# Side-chain swaps in a minibinder against an Apea-like HEPN domain-containing protein

The target is an Apea-like HEPN domain-containing protein from Gammaproteobacteria.

Target sequence: MTLLCSLIEFLESSYQGKKYRYCKDRDLQENEYNKSKQCFVEFLTTRKPFSDKFTADEALEFYSSIRCGLLHEASTKNGWKIWAKSDSGEDIISQQAKTVYRDDFELAVKAYIKAYGNKLTQDKRLQEAFIRKFDALCE

Starting binder sequence: GQFPKNPKKHMRGIESLKERFERLRIARGDDGGLDAGIEDVMSEFIKVARRFHKLMKKLKREEKRRKKN

Predicted complex (target, then binder):
């Protein structure tokens, strides 16, 4: 689950063509971002299939209790659990059960990547964003 | 620009993504990174990046032909 959380910010910053920079808002240049939480939350609230499963508040809770818990404390926080699969195989998350379904989440990320790849062959703005991101990675 | 600044470095960077993800998995411990599912996700993104890189090389060659006129 920890590696999947690391991919979320990478996928969103790739979609936007932005590079992370540790700086104040006034020092940000074009195509930079300085807030990992906002980037992560943007993905869950706007990118299908995740946007069907997360409100803004639920995405903020996921960021705090799951992403930050796993990265900083090696465990989830606030009573959250990680299970393999939901009964439907597509729930991704249950707020009522405070449970993230790892296999559902992996399937959803893979579905997003396939759709992103299809858009990338047709959408010029997305192509420019991808090129900016990979140019920045090569620096 | 619409094209990578250094296309050969970009291609090597794309091909090294598997190694970058493997190093992250080892450094963070085995919390499910050895699952076949996470490797499938990483492979899917690498496929997308490779397809797009090939497309960008093709488009760059076509643009050069137009500029010769």
């Amino acid at each position: 689950m920890t590696l999947l959380c690391s991919l979320i910010e990478f996928l969103e910053s790739s979609y936007q063509g932005k590079k992370y920079r540790y700086c104040k808002d006034r020092d940000l240049q074009e195509n930079e971002y300085n807030k990992s939480k906002q980037c992560f939350v943007e993905f869950l609230t706007t990118r299908k299939p995740f946007s069907d499963k997360f409100t803004a508040d639920e995405a903020l809770e996921f960021y705090s209790s799951i992403r930050c818990g796993l990265l900083h404390e090696a465990s989830t926080k606030n009573g959250w659990k990680i299970w393999a699969k939901s009964d439907s195989g597509e729930d991704i998350i249950s707020q009522q059960a405070k449970t993230v379904y790892r296999d559902d989440f992996e399937l959803a990320v893979k579905a997003y990547i396939k759709a992103y790849g299809n858009k990338l062959t047709q959408d010029k703005r997305l192509q420019e964003a991808f090129i900016r991101k990979f140019d920045a990675l090569c620096e | 620009g619409q094209f990578p600044k250094n296309p050969k470095k970009h291609m090597r960077g794309i091909e090294s993504l598997k190694e970058r993800f493997e190093r992250l998995r080892i450094a963070r411990g085995d919390d499910g990174g050895l699952d076949a599912g996470i490797e499938d996700v990483m492979s899917e993104f690498i496929k997308v990046a490779r397809r797009f890189h090939k497309l960008m090389k093709k488009l760059k060659r076509e643009e050069k032909r137009r500029k010769k006129n």

All structures and outcomes described here are model predictions, not experimental measurements.

## 1. Val41→Leu

In this model, Val41→Leu in the binder's second helix appears to improve binding. Valine contacts target Val109, whereas leucine also reaches Leu7, Glu106, Lys110 and Ile113, probably filling the space between target helices more completely. Binder Leu17 gains contact with target Phe10, although binder His10 loses its hydrogen bond to target Asp135. This mutant becomes the parent sequence.

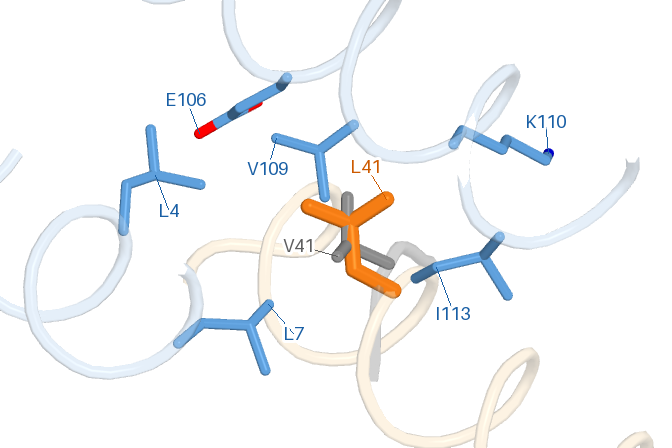
Val41→Leu, with the old side chain gray, the new one orange, and target residues, including Leu7, Val109 and Ile113, blue. Here and below, any dashes link polar atoms that lie close in one sampled model; only those that persist from model to model count as bonds in the text.

## 2. Phe45→Tyr

The prediction for Phe45→Tyr, in short: likely no change. Either ring extends from the second helix to target Phe10, Leu11, Ile113, Tyr116 and Phe134. This hydrophobic pocket seems to accept the hydroxyl without benefiting from it, and phenylalanine stays.

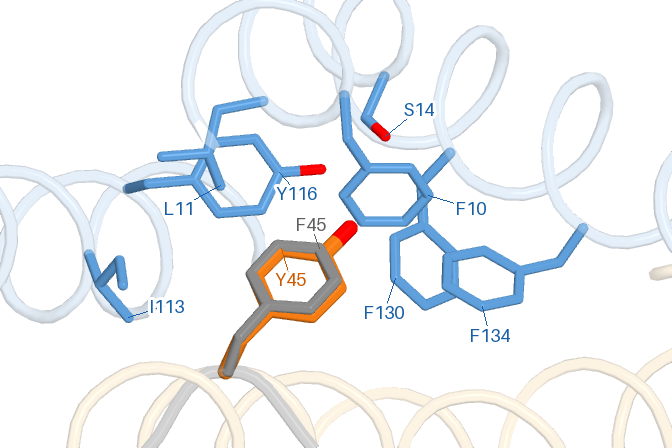
Phe45→Tyr among target residues including Phe10, Tyr116 and Phe134.

## 3. Glu44→Asp

Following Glu44→Asp, the binder is expected to bind about as tightly as the parent sequence. Glutamate, on the second helix, lies against target Ile113 and Lys114; the shorter aspartate instead forms a salt bridge with target Lys110. The gain and loss may cancel, and the swap is not kept.

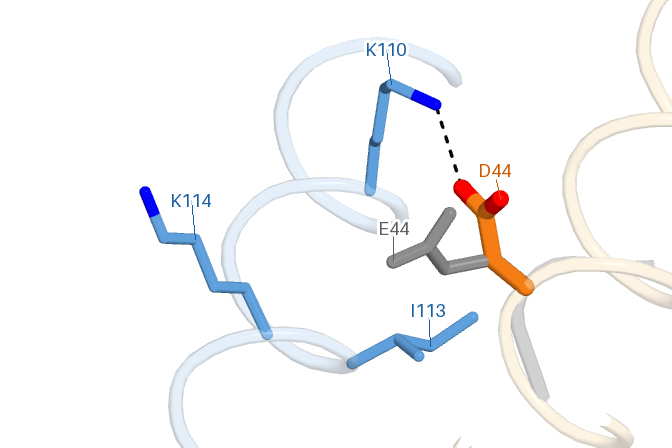
Glu44→Asp beside target Lys110, Ile113 and Lys114.

## 4. Arg25→Met

The mutant carrying Arg25→Met roughly matches the parent sequence in predicted binding. Both side chains reach from the first helix to target Leu3, suggesting that this contact needs no charge. Binder Leu41 loses touch with target Ile113 at no evident cost. Arginine stays.

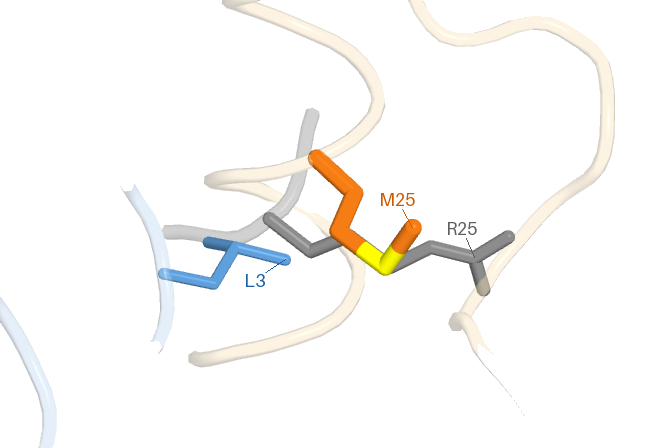
Arg25→Met beside target Leu3.

## 5. Phe21→Trp

With Phe21→Trp, the modelled interaction is essentially undisturbed. Both rings rest against target Leu7 and Phe10, so this first-helix position appears to have room for an indole but offers it no new partner. Phenylalanine is retained.

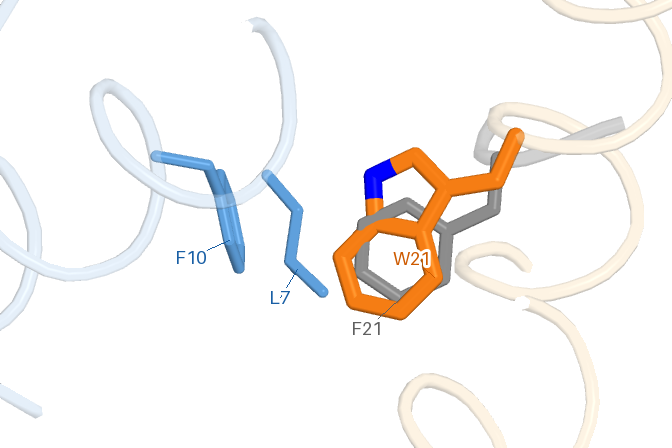
Phe21→Trp with target Leu7 and Phe10.

## 6. Met56→Tyr

By the computation, Met56→Tyr appears neutral. Either residue, late in the second helix, contacts target Ile131. Changes on the first helix may offset one another: binder Ser16 gains a hydrogen bond to the backbone of target Leu137, while binder His10 leaves target Phe134. The swap is set aside.

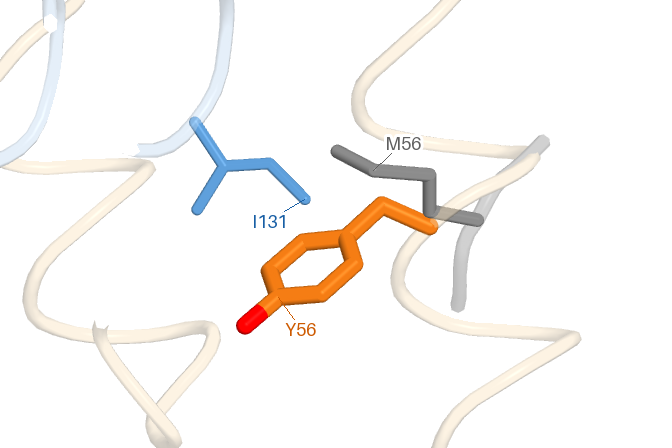
Met56→Tyr beside target Ile131.

## 7. Val48→Trp

In this model, Val48→Trp appears to leave the binder far worse at binding. Valine, on the second helix, sits against target Tyr116 and Gly117, but the mutant cannot be placed reliably. A glycine lets helices approach closely, plausibly leaving no room for an indole. Valine stays.

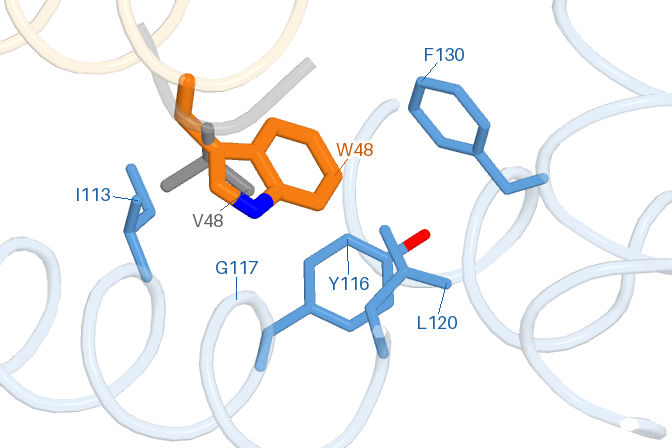
Val48→Trp with target residues including Tyr116, Gly117 and Leu120.

## 8. Ala49→Gly

For Ala49→Gly, the prediction is brief: likely better binding. This second-helix position gives up most of its contact with target Phe130, which does not explain the gain. Elsewhere, binder Lys9 now hydrogen-bonds to the backbone of target Cys138 and binder Arg51 to target Asn118, while binder Phe21 meets target Ser6. The swap is carried forward.

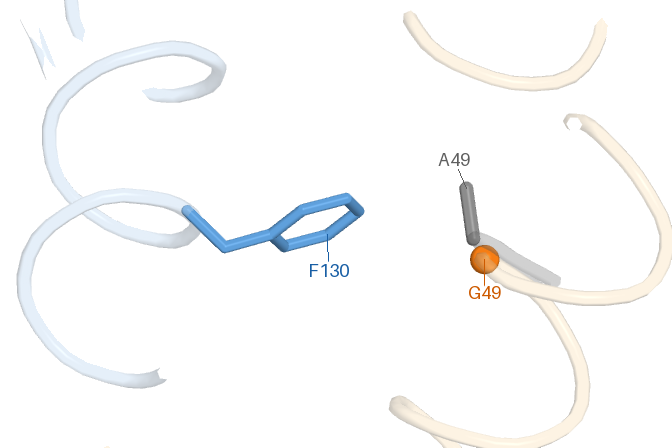
Ala49→Gly beside target Phe130.

## 9. Gly13→His

Following Gly13→His, the binder is predicted to bind more tightly. Glycine, on the first helix, only grazes target Phe134, Leu137 and Cys138, whereas histidine settles against Leu137 and Cys138. Its compact, polar ring may suit this edge of the hydrophobic surface. The backbone of binder Lys5 also gains a hydrogen bond to target Asp135. Histidine joins the parent sequence.

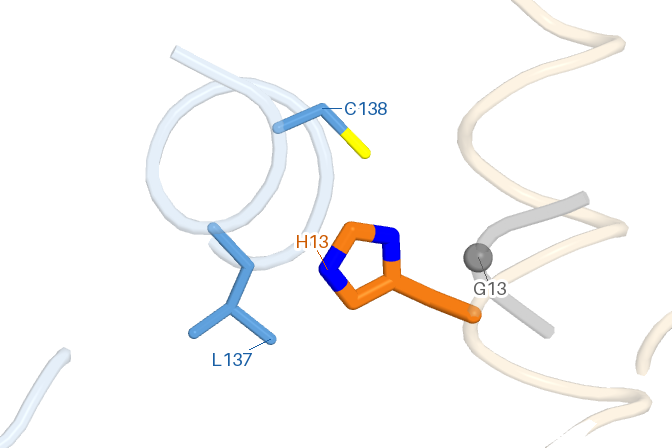
Gly13→His with target Leu137 and Cys138.

## 10. Gly1→Gln

The binder carrying Gly1→Gln is about level with the parent sequence in computed binding. The N-terminal glycine has no stable target partner, and glutamine only brushes target Gln127, probably too lightly to matter. Glycine stays.

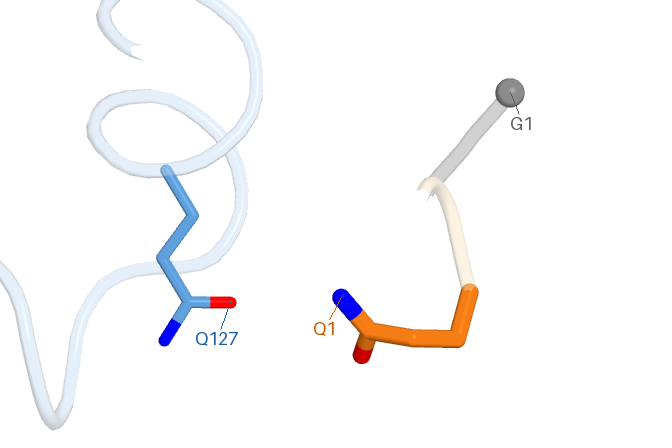
Gly1→Gln near target Gln127, with the old binder superimposed on the new pose.

## 11. Arg28→Met

Arg28→Met leaves the predicted interaction much as it was. Arginine, late in the first helix, contacts target Thr2, and methionine adds target Leu3. The extra nonpolar contact brings no evident benefit, and the swap is not kept.

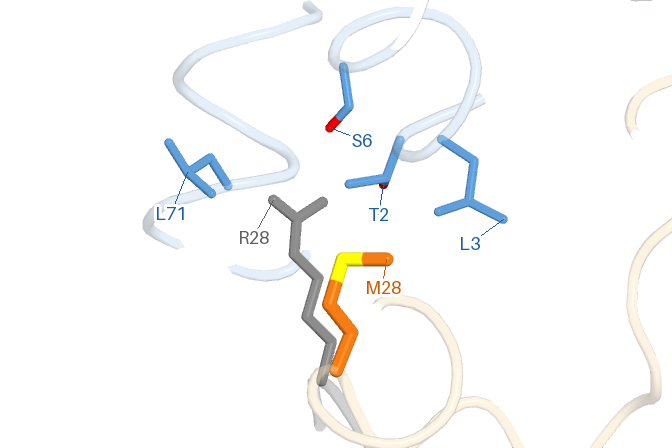
Arg28→Met with target Thr2, Leu3, Ser6 and Leu71.

## 12. Phe3→Ile

According to the model, Phe3→Ile appears to compromise binding. Both residues only skim target Ile131 from the binder's N-terminal loop, so direct contacts do not explain the decline. Elsewhere, binder His10 gains target Ile131 and binder Phe21 loses target Leu3. Phenylalanine is retained.

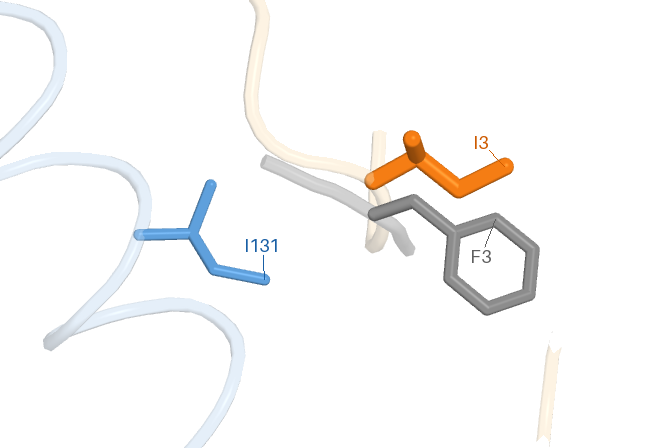
Phe3→Ile near target Ile131.

## 13. Gly49→Ala

In this model, Gly49→Ala appears to leave the binder better at binding. Glycine here has no consistent target contact, and alanine's methyl group restores packing against target Phe130. Hydrogen bonds also form from the backbone of binder Gly33 to target Arg102, and from binder Leu34 and Asp35 to the backbone of target Met1. Binder Asp35 no longer lies near the like charge of target Glu106.

This swap reverses that of mutant 8, yet each improves on its parent sequence. The intervening His13 may alter the preference, or the predictions may simply vary here. Alanine is carried forward.

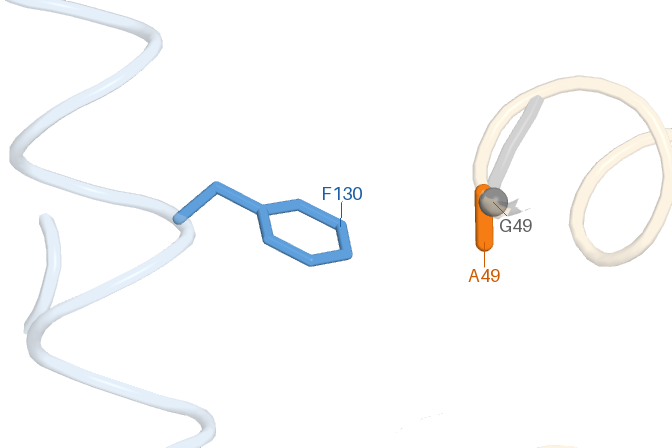
Gly49→Ala beside target Phe130.

## 14. Ile14→Glu

The prediction for Ile14→Glu, in short: likely much worse binding. Isoleucine, on the first helix, lies against target Phe134, while the mutant has no dependable bound arrangement. Burying a carboxylate against this nonpolar surface is probably costly. Isoleucine stays.

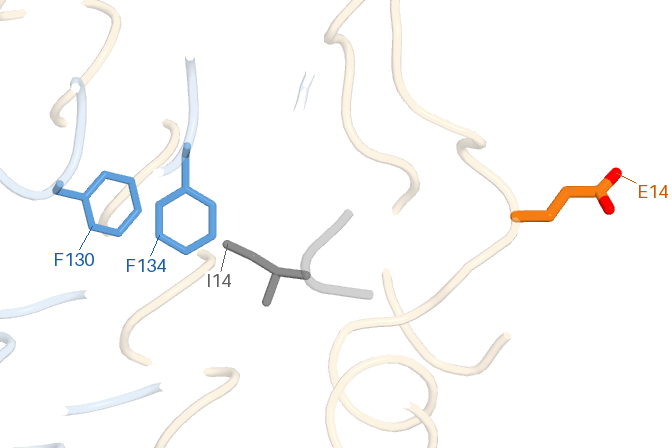
Ile14→Glu near target Phe130 and Phe134, with the mutant superimposed on the earlier design's pose.

## 15. His13→Tyr

Following His13→Tyr, the binder is expected to bind less tightly. In the parent sequence, histidine contacts target Phe134, Leu137 and Cys138; tyrosine loses Cys138. The hydrogen bonds to target Met1 and Arg102 gained in mutant 13 also disappear, suggesting that the larger ring shifts how the binder sits. Histidine is retained.

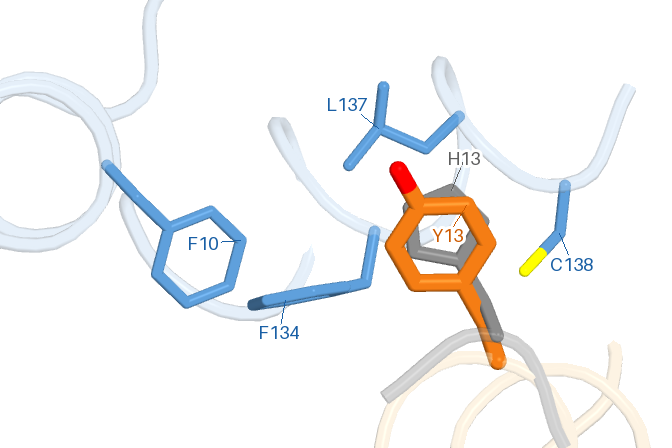
His13→Tyr with target Phe10, Phe134, Leu137 and Cys138.

## 16. Phe45→Glu

The mutant carrying Phe45→Glu falls far below the parent sequence in predicted binding. Glutamate keeps target Phe10 but loses Leu11, Ile113, Tyr116 and Phe134, and binder Ala49 and His53 both part from target Phe130. Since tyrosine is tolerated, the pocket appears to favor an aromatic ring over a smaller, charged group. The swap is discarded.

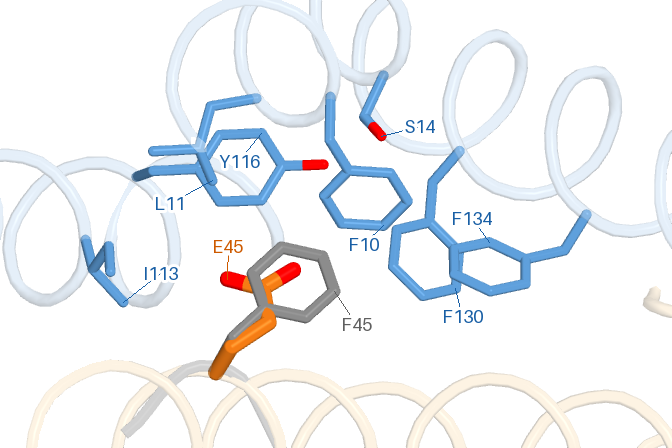
Phe45→Glu among target residues including Phe10, Leu11, Tyr116 and Phe134.

## 17. His13→Phe

With His13→Phe, the modelled interaction is severely undermined. Phenylalanine keeps histidine's partners and adds target Phe130, but hydrogen bonds from binder Lys5 to target Asp135 and from binder Lys9 to target Cys138 are lost. Lys9 instead forms a salt bridge with target Asp135. Together with the tyrosine result, this suggests that histidine's size or polarity matters more than added packing. Histidine stays.

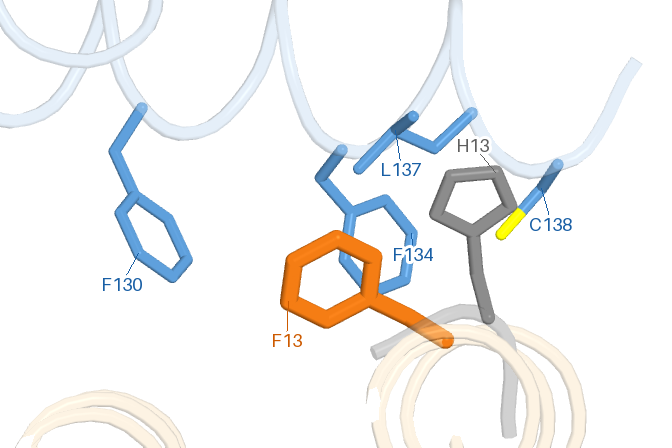
His13→Phe with target Phe130, Phe134, Leu137 and Cys138, the old binder superimposed on the new pose.

## 18. Gln2→Arg

By the computation, Gln2→Arg appears neutral. Either residue makes only glancing contact with target Ile131 from the N-terminal loop. Binder Arg28 and Ile38 lose target Thr2 and Leu4, respectively, without apparent penalty. Glutamine is retained.

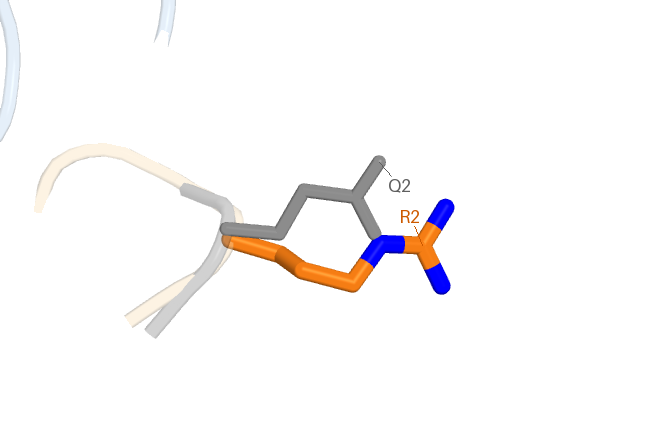
Gln2→Arg, with no target residue close enough to draw.

## 19. Met42→Ile

In this model, Met42→Ile appears to weaken binding. Methionine, on the second helix, just reaches target Leu7, and isoleucine has no lasting target contact. The hydrogen bonds gained in mutant 13 vanish, and binder Asp35 again approaches target Glu106. The β-branched side chain may act indirectly, by altering helix packing. Methionine stays.

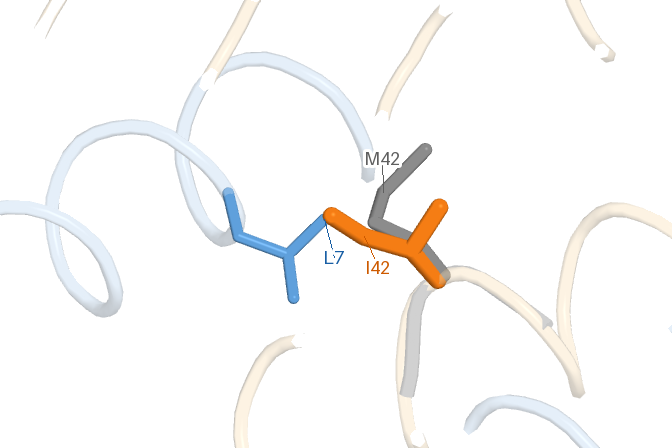
Met42→Ile near target Leu7.

## Final design and target preferences

The best design overall is mutant 13, which differs from the start by Gly13→His and Val41→Leu. It is predicted to bind far better than the start, with a confidently modelled interface.

Final binder sequence: GQFPKNPKKHMRHIESLKERFERLRIARGDDGGLDAGIEDLMSEFIKVARRFHKLMKKLKREEKRRKKN

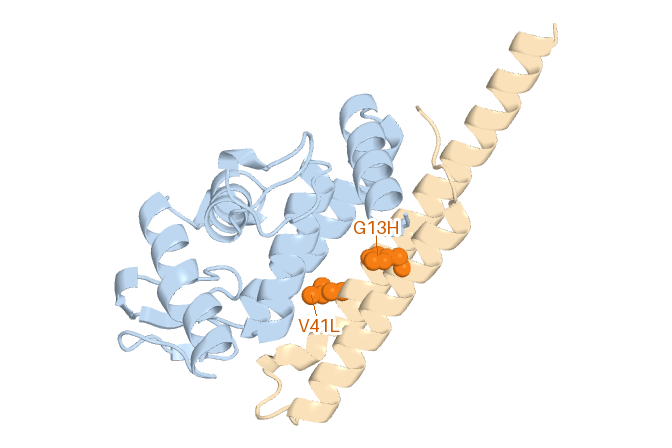
The final complex, with the target pale blue, the binder pale orange, and side chains that differ from the start as orange spheres.

The predictions favor a closely fitted hydrophobic face. On the binder's second helix, this means leucine rather than valine at 41, an aromatic ring at 45 for the pocket around target Phe10 and Tyr116, compact valine at 48, and a small residue at 49, with alanine preferred alongside His13. On the first helix, it means nonpolar Ile14 against target Phe134, an aromatic ring at 21, and histidine at 13 beside target Leu137 and Cys138. Hydrogen bonds to target Met1, Arg102, Asp135 and Cys138 flank this core.

The predictions disfavor glutamate at binder positions 14 and 45, tryptophan at 48, and tyrosine or phenylalanine at 13. Binder Phe3 and Met42 are both preferred to isoleucine despite scant target contact, while positions 1, 2, 25, 28, 44 and 56 tolerate the swaps tried without gaining from them.